# Side-chain changes in a minibinder against nucleoid-associated protein FRY97_04200

The site on FRY97_04200, a nucleoid-associated protein from Bacteroidota, poses a mixed chemical problem. Methionine, leucine, valine and proline side chains lie among arginines, glutamines and a glutamate, so a binder has to cover nonpolar surface while accommodating charged and polar groups.

Target sequence: MLGDMEERQKEMRKKLAEISVTGTSPEGAVTVTANANRQITDIAIDQEQLDWSDVEMVQDLVLAAVNQALELAAAKEAEETQRMVKDMLPPGLGNLGNLFG

Starting binder, 89 residues: SSEEEEKKILESYKDEVVEVVKRVLRGFGIDDEELFKELKKVKASELVSFLKRLFSSLVKPENRQIILRAIEEAKNEDLKRRLLEAVKQ

Computed backbone of the complex, before any changes:
């Protein structure tokens, strides 16, 4: 029982980690990649689009991209969770055999 | 057997078990009237088994809390206790 629960949780974490989303700042100067487990996995910066003498602007662009990536990751996690719930439903799967019995 | 007795007890609470499951589904954003009608046709023991499998499969505490809150809103104290024991093992 506990071993089966641990295996199911590992599989779900693995699945969420394999789903990626990308948040971007306006015009794409900063791109942030996150997974559905809400981990930031990459930050890409287009140096040519940035004014490095304006550190506050660079920071604002990074914040915007990070926040968008995290919002998208949360949405993907919620979508995947809902799909899992539907797949486990007795009537949602027909496969449970007894839904109309 | 004690398993068959548990199934009979759960079935005696059928209407409230269905309401708990509906609350769980709504908590996950599933609000489907056709689906809810079909829940009434499923044995209470199978609905509880669904809650157990779902609870064990969820990774995040906030998602597990959706199930716990739905159970805590049950009005019958005997049912509430049985459901809590079932999902937590």
């Amino acid at each position: 029982m506990l071993g089966d629960m641990e295996e199911r949780q590992k599989e779900m974490r693995k699945k969420l980690a394999e789903i990626s989303v990308t948040g971007t700042s306006p015009e794409g100067a900063v791109t942030v990649t996150a997974n559905a487990n809400r981990q930031i996995t990459d930050i890409a910066i287009d140096q040519e689009q940035l004014d490095w003498s304006d550190v506050e602007m660079v920071q604002d662009l990074v914040l915007a991209a990070v926040n968008q990536a995290l919002e998208l990751a949360a949405a993907k996690e919620a979508e995947e969770t809902q799909r899992m719930v539907k797949d486990m439903l007795p009537p949602g799967l027909g496969n449970l055999g007894n839904l109309f019995g | 057997s004690s398993e068959e007795e548990e199934k009979k007890i759960l079935e005696s609470y059928k209407d409230e078990v269905v309401e708990v499951v509906k609350r769980v589904l709504r908590g996950f954003g599933i609000d489907d009237e056709e689906l809810f009608k079909e829940l009434k046709k499923v044995k209470a023991s199978e609905l509880v088994s669904f809650l157990k499998r779902l609870f064990s499969s969820l990774v995040k505490p906030e998602n597990r809390q959706i199930i716990l809150r739905a159970i805590e809103e049950a009005k019958n104290e005997d049912l509430k206790r049985r459901l809590l024991e079932a999902v937590k093992q």

All structures and binding changes reported here were computed, and none was measured in the laboratory. Each step was compared with the working design, the best variant up to that point, and its mutations were kept only if they improved on it.

## Step 1: L54P

Model output for L54P indicated impaired binding. L54, in binder helix 3, had packed on target V85, whereas proline touched M88 and binder F50 picked up V85. Proline lacks an amide hydrogen and may have disturbed the helix.

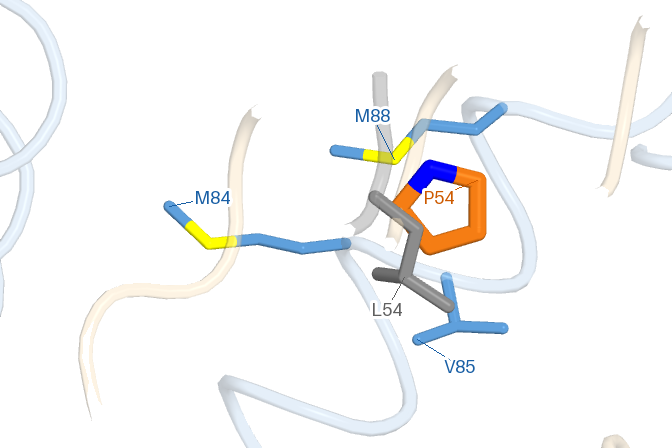
L54P near target M84, V85 and M88, with the old side chain gray, the new one orange and target residues blue. In every panel, a dashed line is a polar contact in that particular model; a bond that most other predictions lack is treated as absent in the text.

## Step 2: F28D, F50Q and R53S

These mutations greatly weakened predicted binding, leaving no reliable model of the complex. F28, in helix 1, had covered target T81 and V85. In helix 3, F50 had covered target M88, L89 and P90, and R53 had hydrogen-bonded to the M88 backbone. Replacing aromatic rings with polar groups probably stripped the nonpolar patch of its partners, although no single mutation could be blamed.

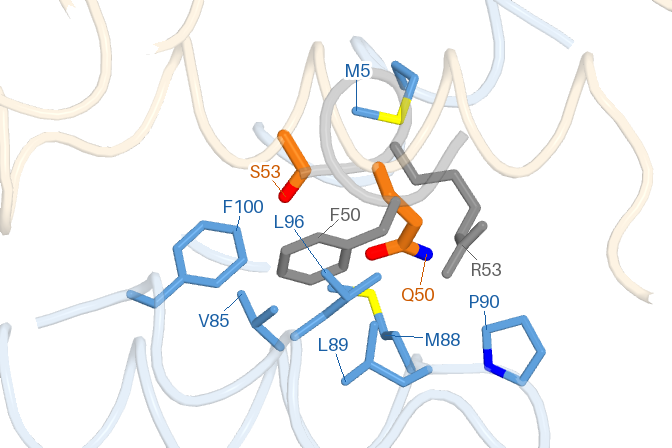
F50Q and R53S near target V85, M88, L89 and P90.

## Step 3: F28H

The computed verdict on F28H was unchanged binding. Histidine lost target T81 but retained the packing on V85 and the backbone hydrogen bond to Q82, suggesting that a smaller, more polar ring sufficed.

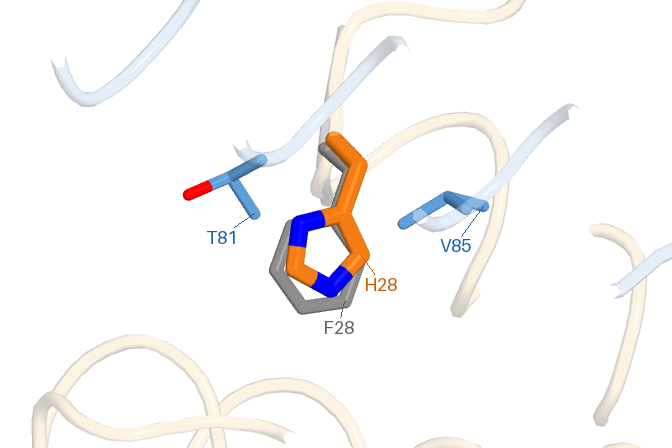
F28H beside target T81 and V85.

## Step 4: I30L

Predicted binding under I30L was preserved. Both isomers at this loop position lay against target Q82, V85 and K86, so the branching of the side chain appeared unimportant.

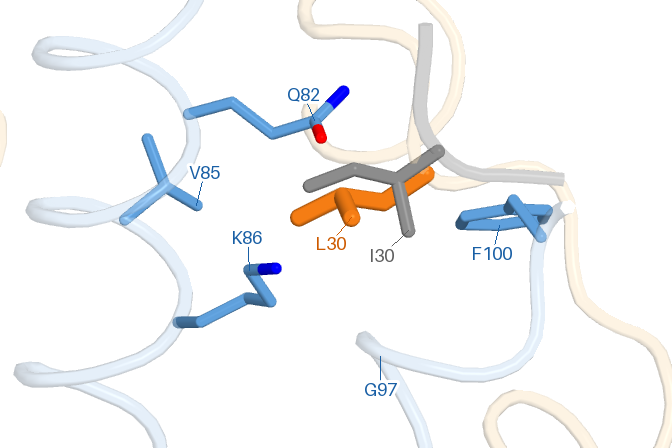
I30L beside target Q82, V85 and K86.

## Step 5: V42L, N63L and R64K

Model output for this set showed essentially unaltered binding. Loop residue 42 kept target P90 and, as leucine, also reached L93. Positions 63 and 64, in helix 4, made marginal contact at most, before or after. Losses elsewhere, including binder L25 on target L89 and the hydrogen bond from binder S56 to target R8, may have offset the gain.

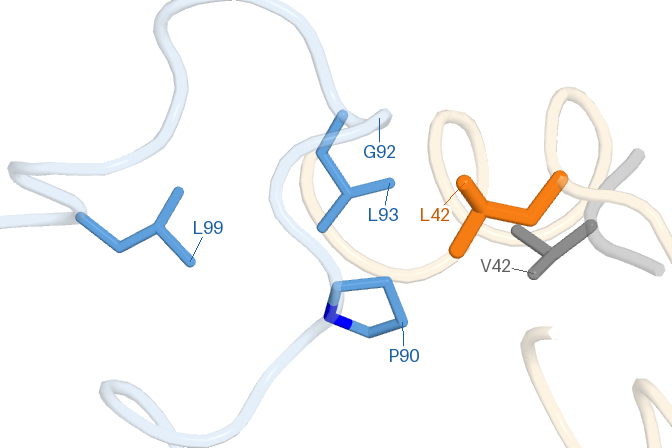
V42L near target P90 and L93.

## Step 6: E38Y

E38Y left predicted binding unchanged. The glutamate in helix 2 had no stable partner on the target, while tyrosine rested on L93 and L96. The added nonpolar contact brought no evident benefit.

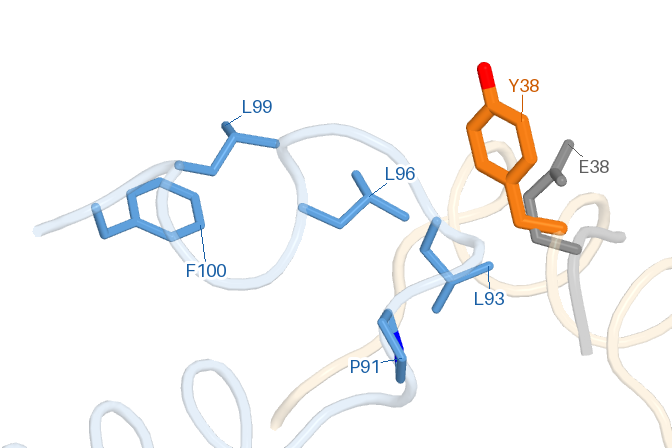
E38Y near target L93, L96 and F100.

## Step 7: S56E, V59P and R64H

The modelled verdict on this combination was improved binding, and it became the working design. S56, in helix 3, had packed on target M5 and hydrogen-bonded to R8, but glutamate only grazed them. Loop residue 59 kept target Q9 and M12 while losing R13, and position 64 lost its faint contact with Q9. Binder L58 gained target T81 and M88, while binder S57 lost M84.

Proline may have stiffened the loop and seated L58 better, but the individual contributions were not separated.

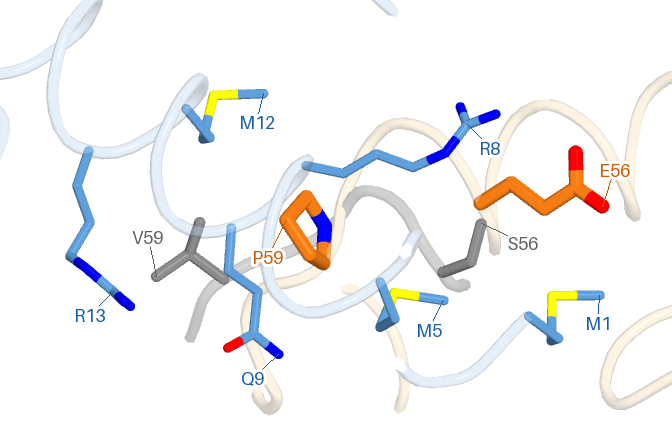
S56E and V59P near target M5, R8, Q9, M12 and R13.

## Step 8: E56R

Under E56R, predicted binding was preserved. Glutamate had brushed target M5 and R8, and arginine brushed M1 and R8. Tolerance of a charge reversal suggested that this side chain contributed little at that stage.

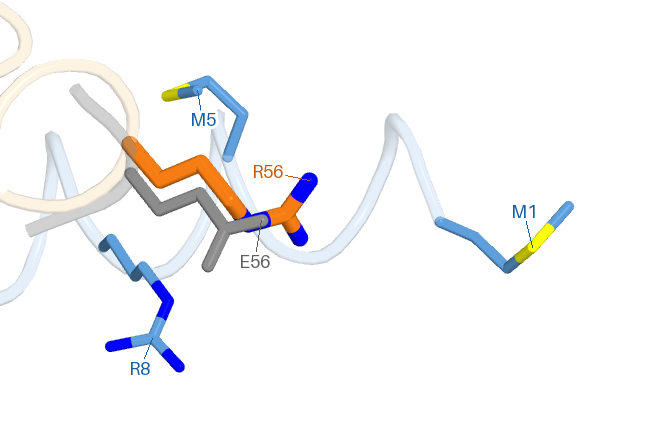
E56R near target M1, M5 and R8.

## Step 9: I30F

Model output for I30F indicated unaltered binding. The ring kept target Q82, V85 and K86 and extended to G97 and L99. As with leucine, a different nonpolar shape was accommodated without advantage.

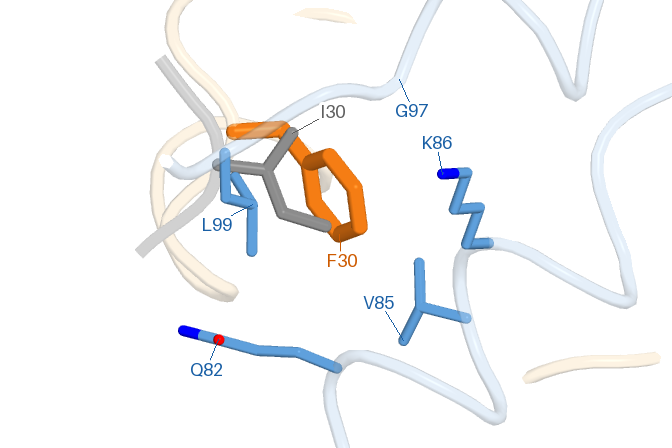
I30F near target Q82, V85, K86, G97 and L99.

## Step 10: G29D

G29D left computed binding about the same. This loop residue hydrogen-bonded to target Q82 through its backbone both before and after, which probably explained the indifference to an added carboxylate.

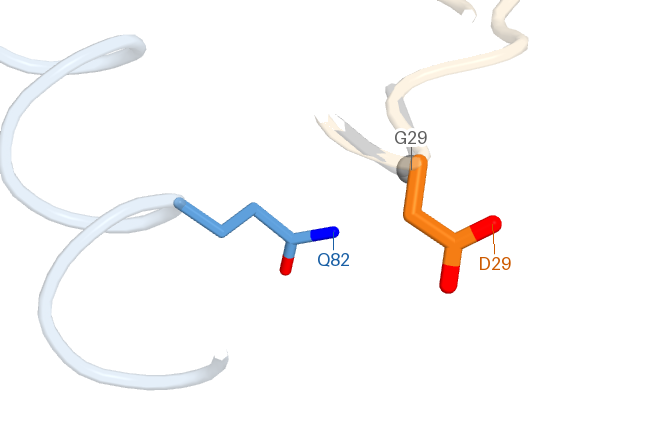
G29D beside target Q82.

## Step 11: L35K

The predicted verdict on L35K was reduced binding. L35, in helix 2, had packed on target L89 and L93, whereas lysine found no lasting contact. Binder L39 replaced binder E38 against L93, evidently without compensating. A charged group was probably a poor match for this leucine surface.

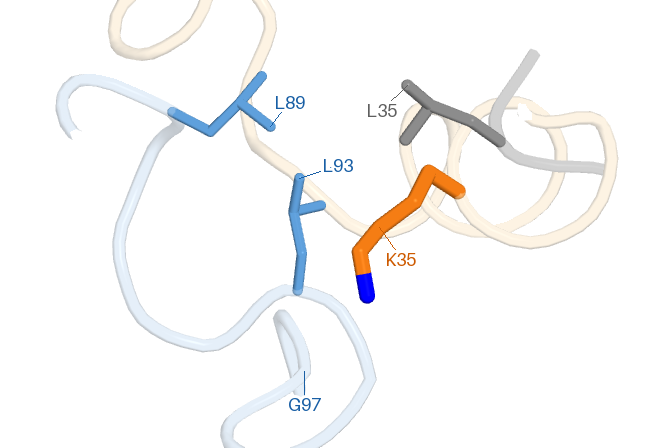
L35K near target L89 and L93.

## Step 12: F50W, R53M and P59W

Modelled binding under these mutations was impaired. W50 kept target L89 and P90, added V85, and traded packing on M88 for a hydrogen bond to its backbone. M53 packed on M88 but lost the arginine's hydrogen bond. W59 added target R13 to Q9 and M12, while binder L58 lost T81 and M88. The bulkier rings may have displaced L58, though the cause was not isolated.

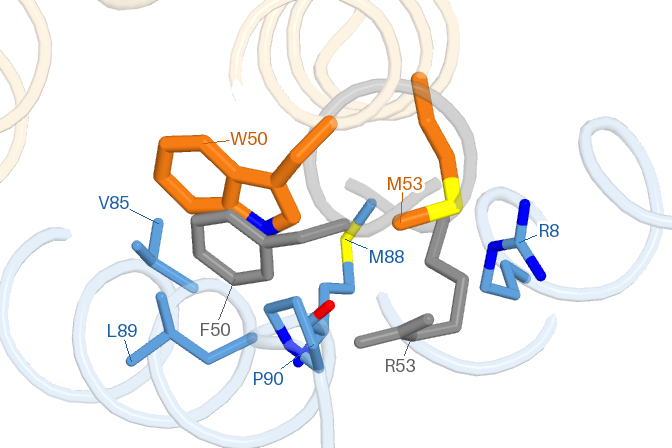
F50W and R53M near target V85, M88, L89 and P90.

## Step 13: A74G

Model output for A74G showed improved binding, and the mutation was carried forward. Neither residue at this loop position made steady contact with the target. Elsewhere, binder E56 gained a salt bridge to target R8 and a backbone hydrogen bond to Q9, binder P59 shifted from Q9 to R13, and binder L58 lost T81. Glycine may have allowed a small rearrangement, but the contacts did not establish a mechanism.

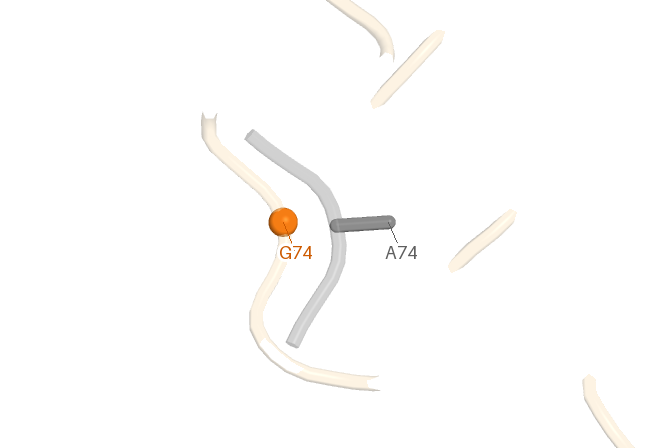
A74G, with no target residue close enough to be drawn.

## Step 14: G29Y, S57Y and K60N

Together these left predicted binding unchanged. Y29 kept the backbone bond to target Q82, and Y57, in helix 3, added R8 and M12 to its contact with M88. Loop residue K60 had formed a salt bridge with target E77 and a hydrogen bond with N37, but lay near the like-charged R38. Asparagine escaped that repulsion and hydrogen-bonded only to E77. Binder R53 gained packing on M88 and binder E56 lost M5, so gains and losses may have cancelled.

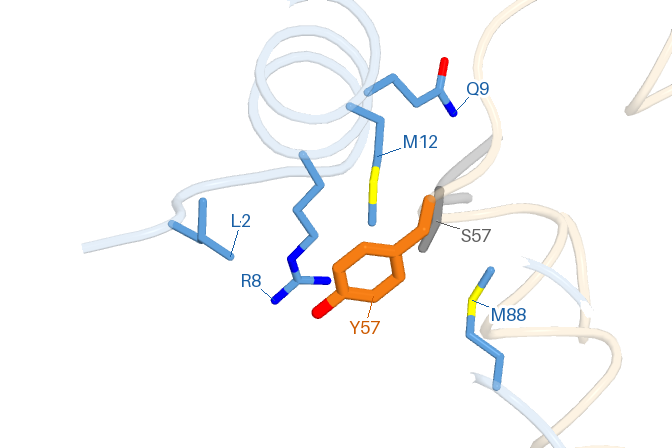
S57Y near target R8, M12 and M88.

## Step 15: K60Y

The computed verdict on K60Y was improved binding, and it joined the working design. Tyrosine gave up the salt bridge, kept a hydrogen bond to target N37, and packed on R38 and E77. Binder E34 also gained target F100, and binder E62 was no longer close to the like-charged E77.

A neutral ring with a hydroxyl group plausibly suited a site bearing both charges. Asparagine had also removed the positive charge without a gain, which pointed to packing, although other mutations had accompanied it.

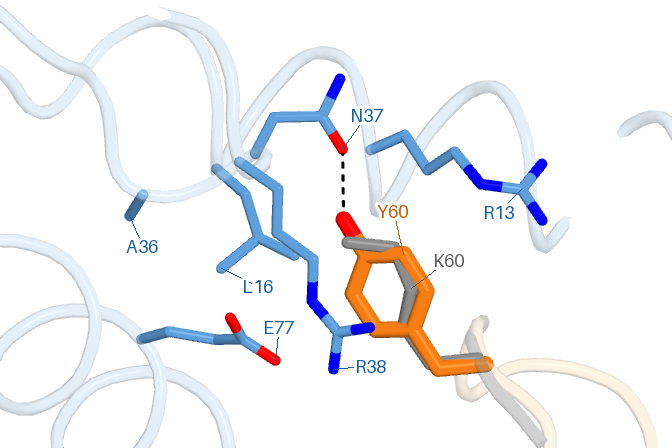
K60Y among target N37, R38 and E77.

## Step 16: E46L, F50H and N63W

Predicted binding under this set was severely impaired. Position 46, in helix 3, lost its slight contact with target P90, and H50 kept L89 and P90 but lost M88. W63 reached target L16, E77 and T81, where asparagine had only skimmed T81. Binder L58 gained a backbone bond to target Q9, but the G29 bond to Q82 disappeared, as did packing of binder E34 on F100 and binder E38 on L96. A more polar ring at 50 was a plausible cause, though W63 could also have shifted the binder.

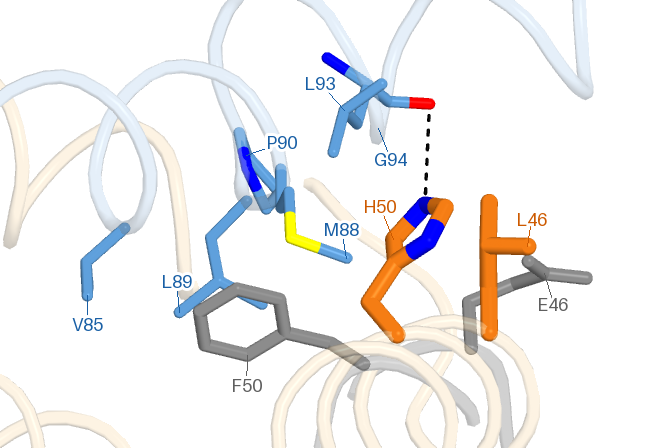
E46L and F50H near target M88, L89 and P90.

## Step 17: D32T

Model output for D32T indicated unaltered binding. The loop aspartate had packed on target F100, while threonine only grazed L96 and F100. Binder E34 also lost F100, and binder F55 gained target M5. The F100 contacts therefore seemed peripheral.

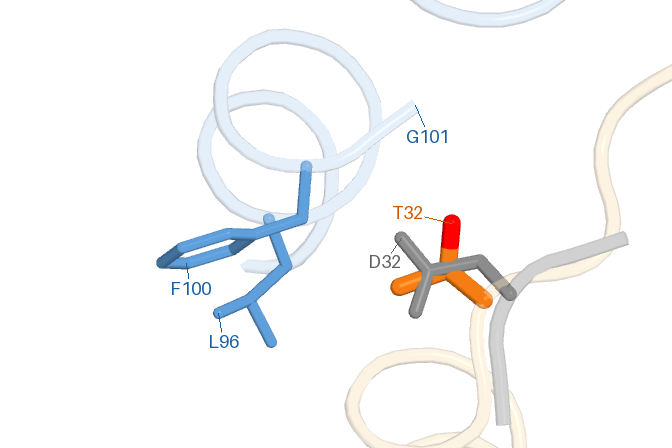
D32T near target L96 and F100.

## Final design

The best design carried S56E, V59P, K60Y, R64H and A74G. Its predicted binding was far better than that of the starting binder, and its interface was modelled with confidence.

Final sequence: SSEEEEKKILESYKDEVVEVVKRVLRGFGIDDEELFKELKKVKASELVSFLKRLFESLPYPENHQIILRAIEEGKNEDLKRRLLEAVKQ

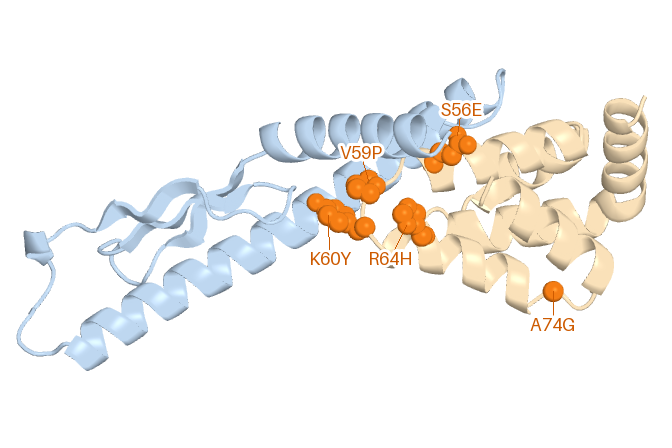
The final complex, with the target pale blue, the binder pale orange and side chains that differ from the start as orange spheres.

## What the target wants from a binder

The predictions favored nonpolar coverage of the target from M84 to L93, supplied by binder F28, I30, L35, V42, F50, L54 and L58. Leucine was preferred to lysine at 35 and to proline at 54. Every variant that replaced F50 fared worse, although none changed it alone. Position 28 accepted histidine, position 30 accepted leucine or phenylalanine, and position 29, which bonded through its backbone, tolerated varied side chains.

On the polar side, the predictions favored tyrosine at binder position 60, against target N37, R38 and E77. They also favored E56, P59 and H64 as a group facing target M5 to R13, and glycine at 74, away from the interface. In the final model, binder R53 hydrogen-bonded to the M88 backbone and binder E62 formed a salt bridge with target R38.

The computed results argued against charged or polar groups at the center of the nonpolar patch, and against proline within helix 3. Extra bulk at binder positions 30 or 38 added contacts without improving predicted binding.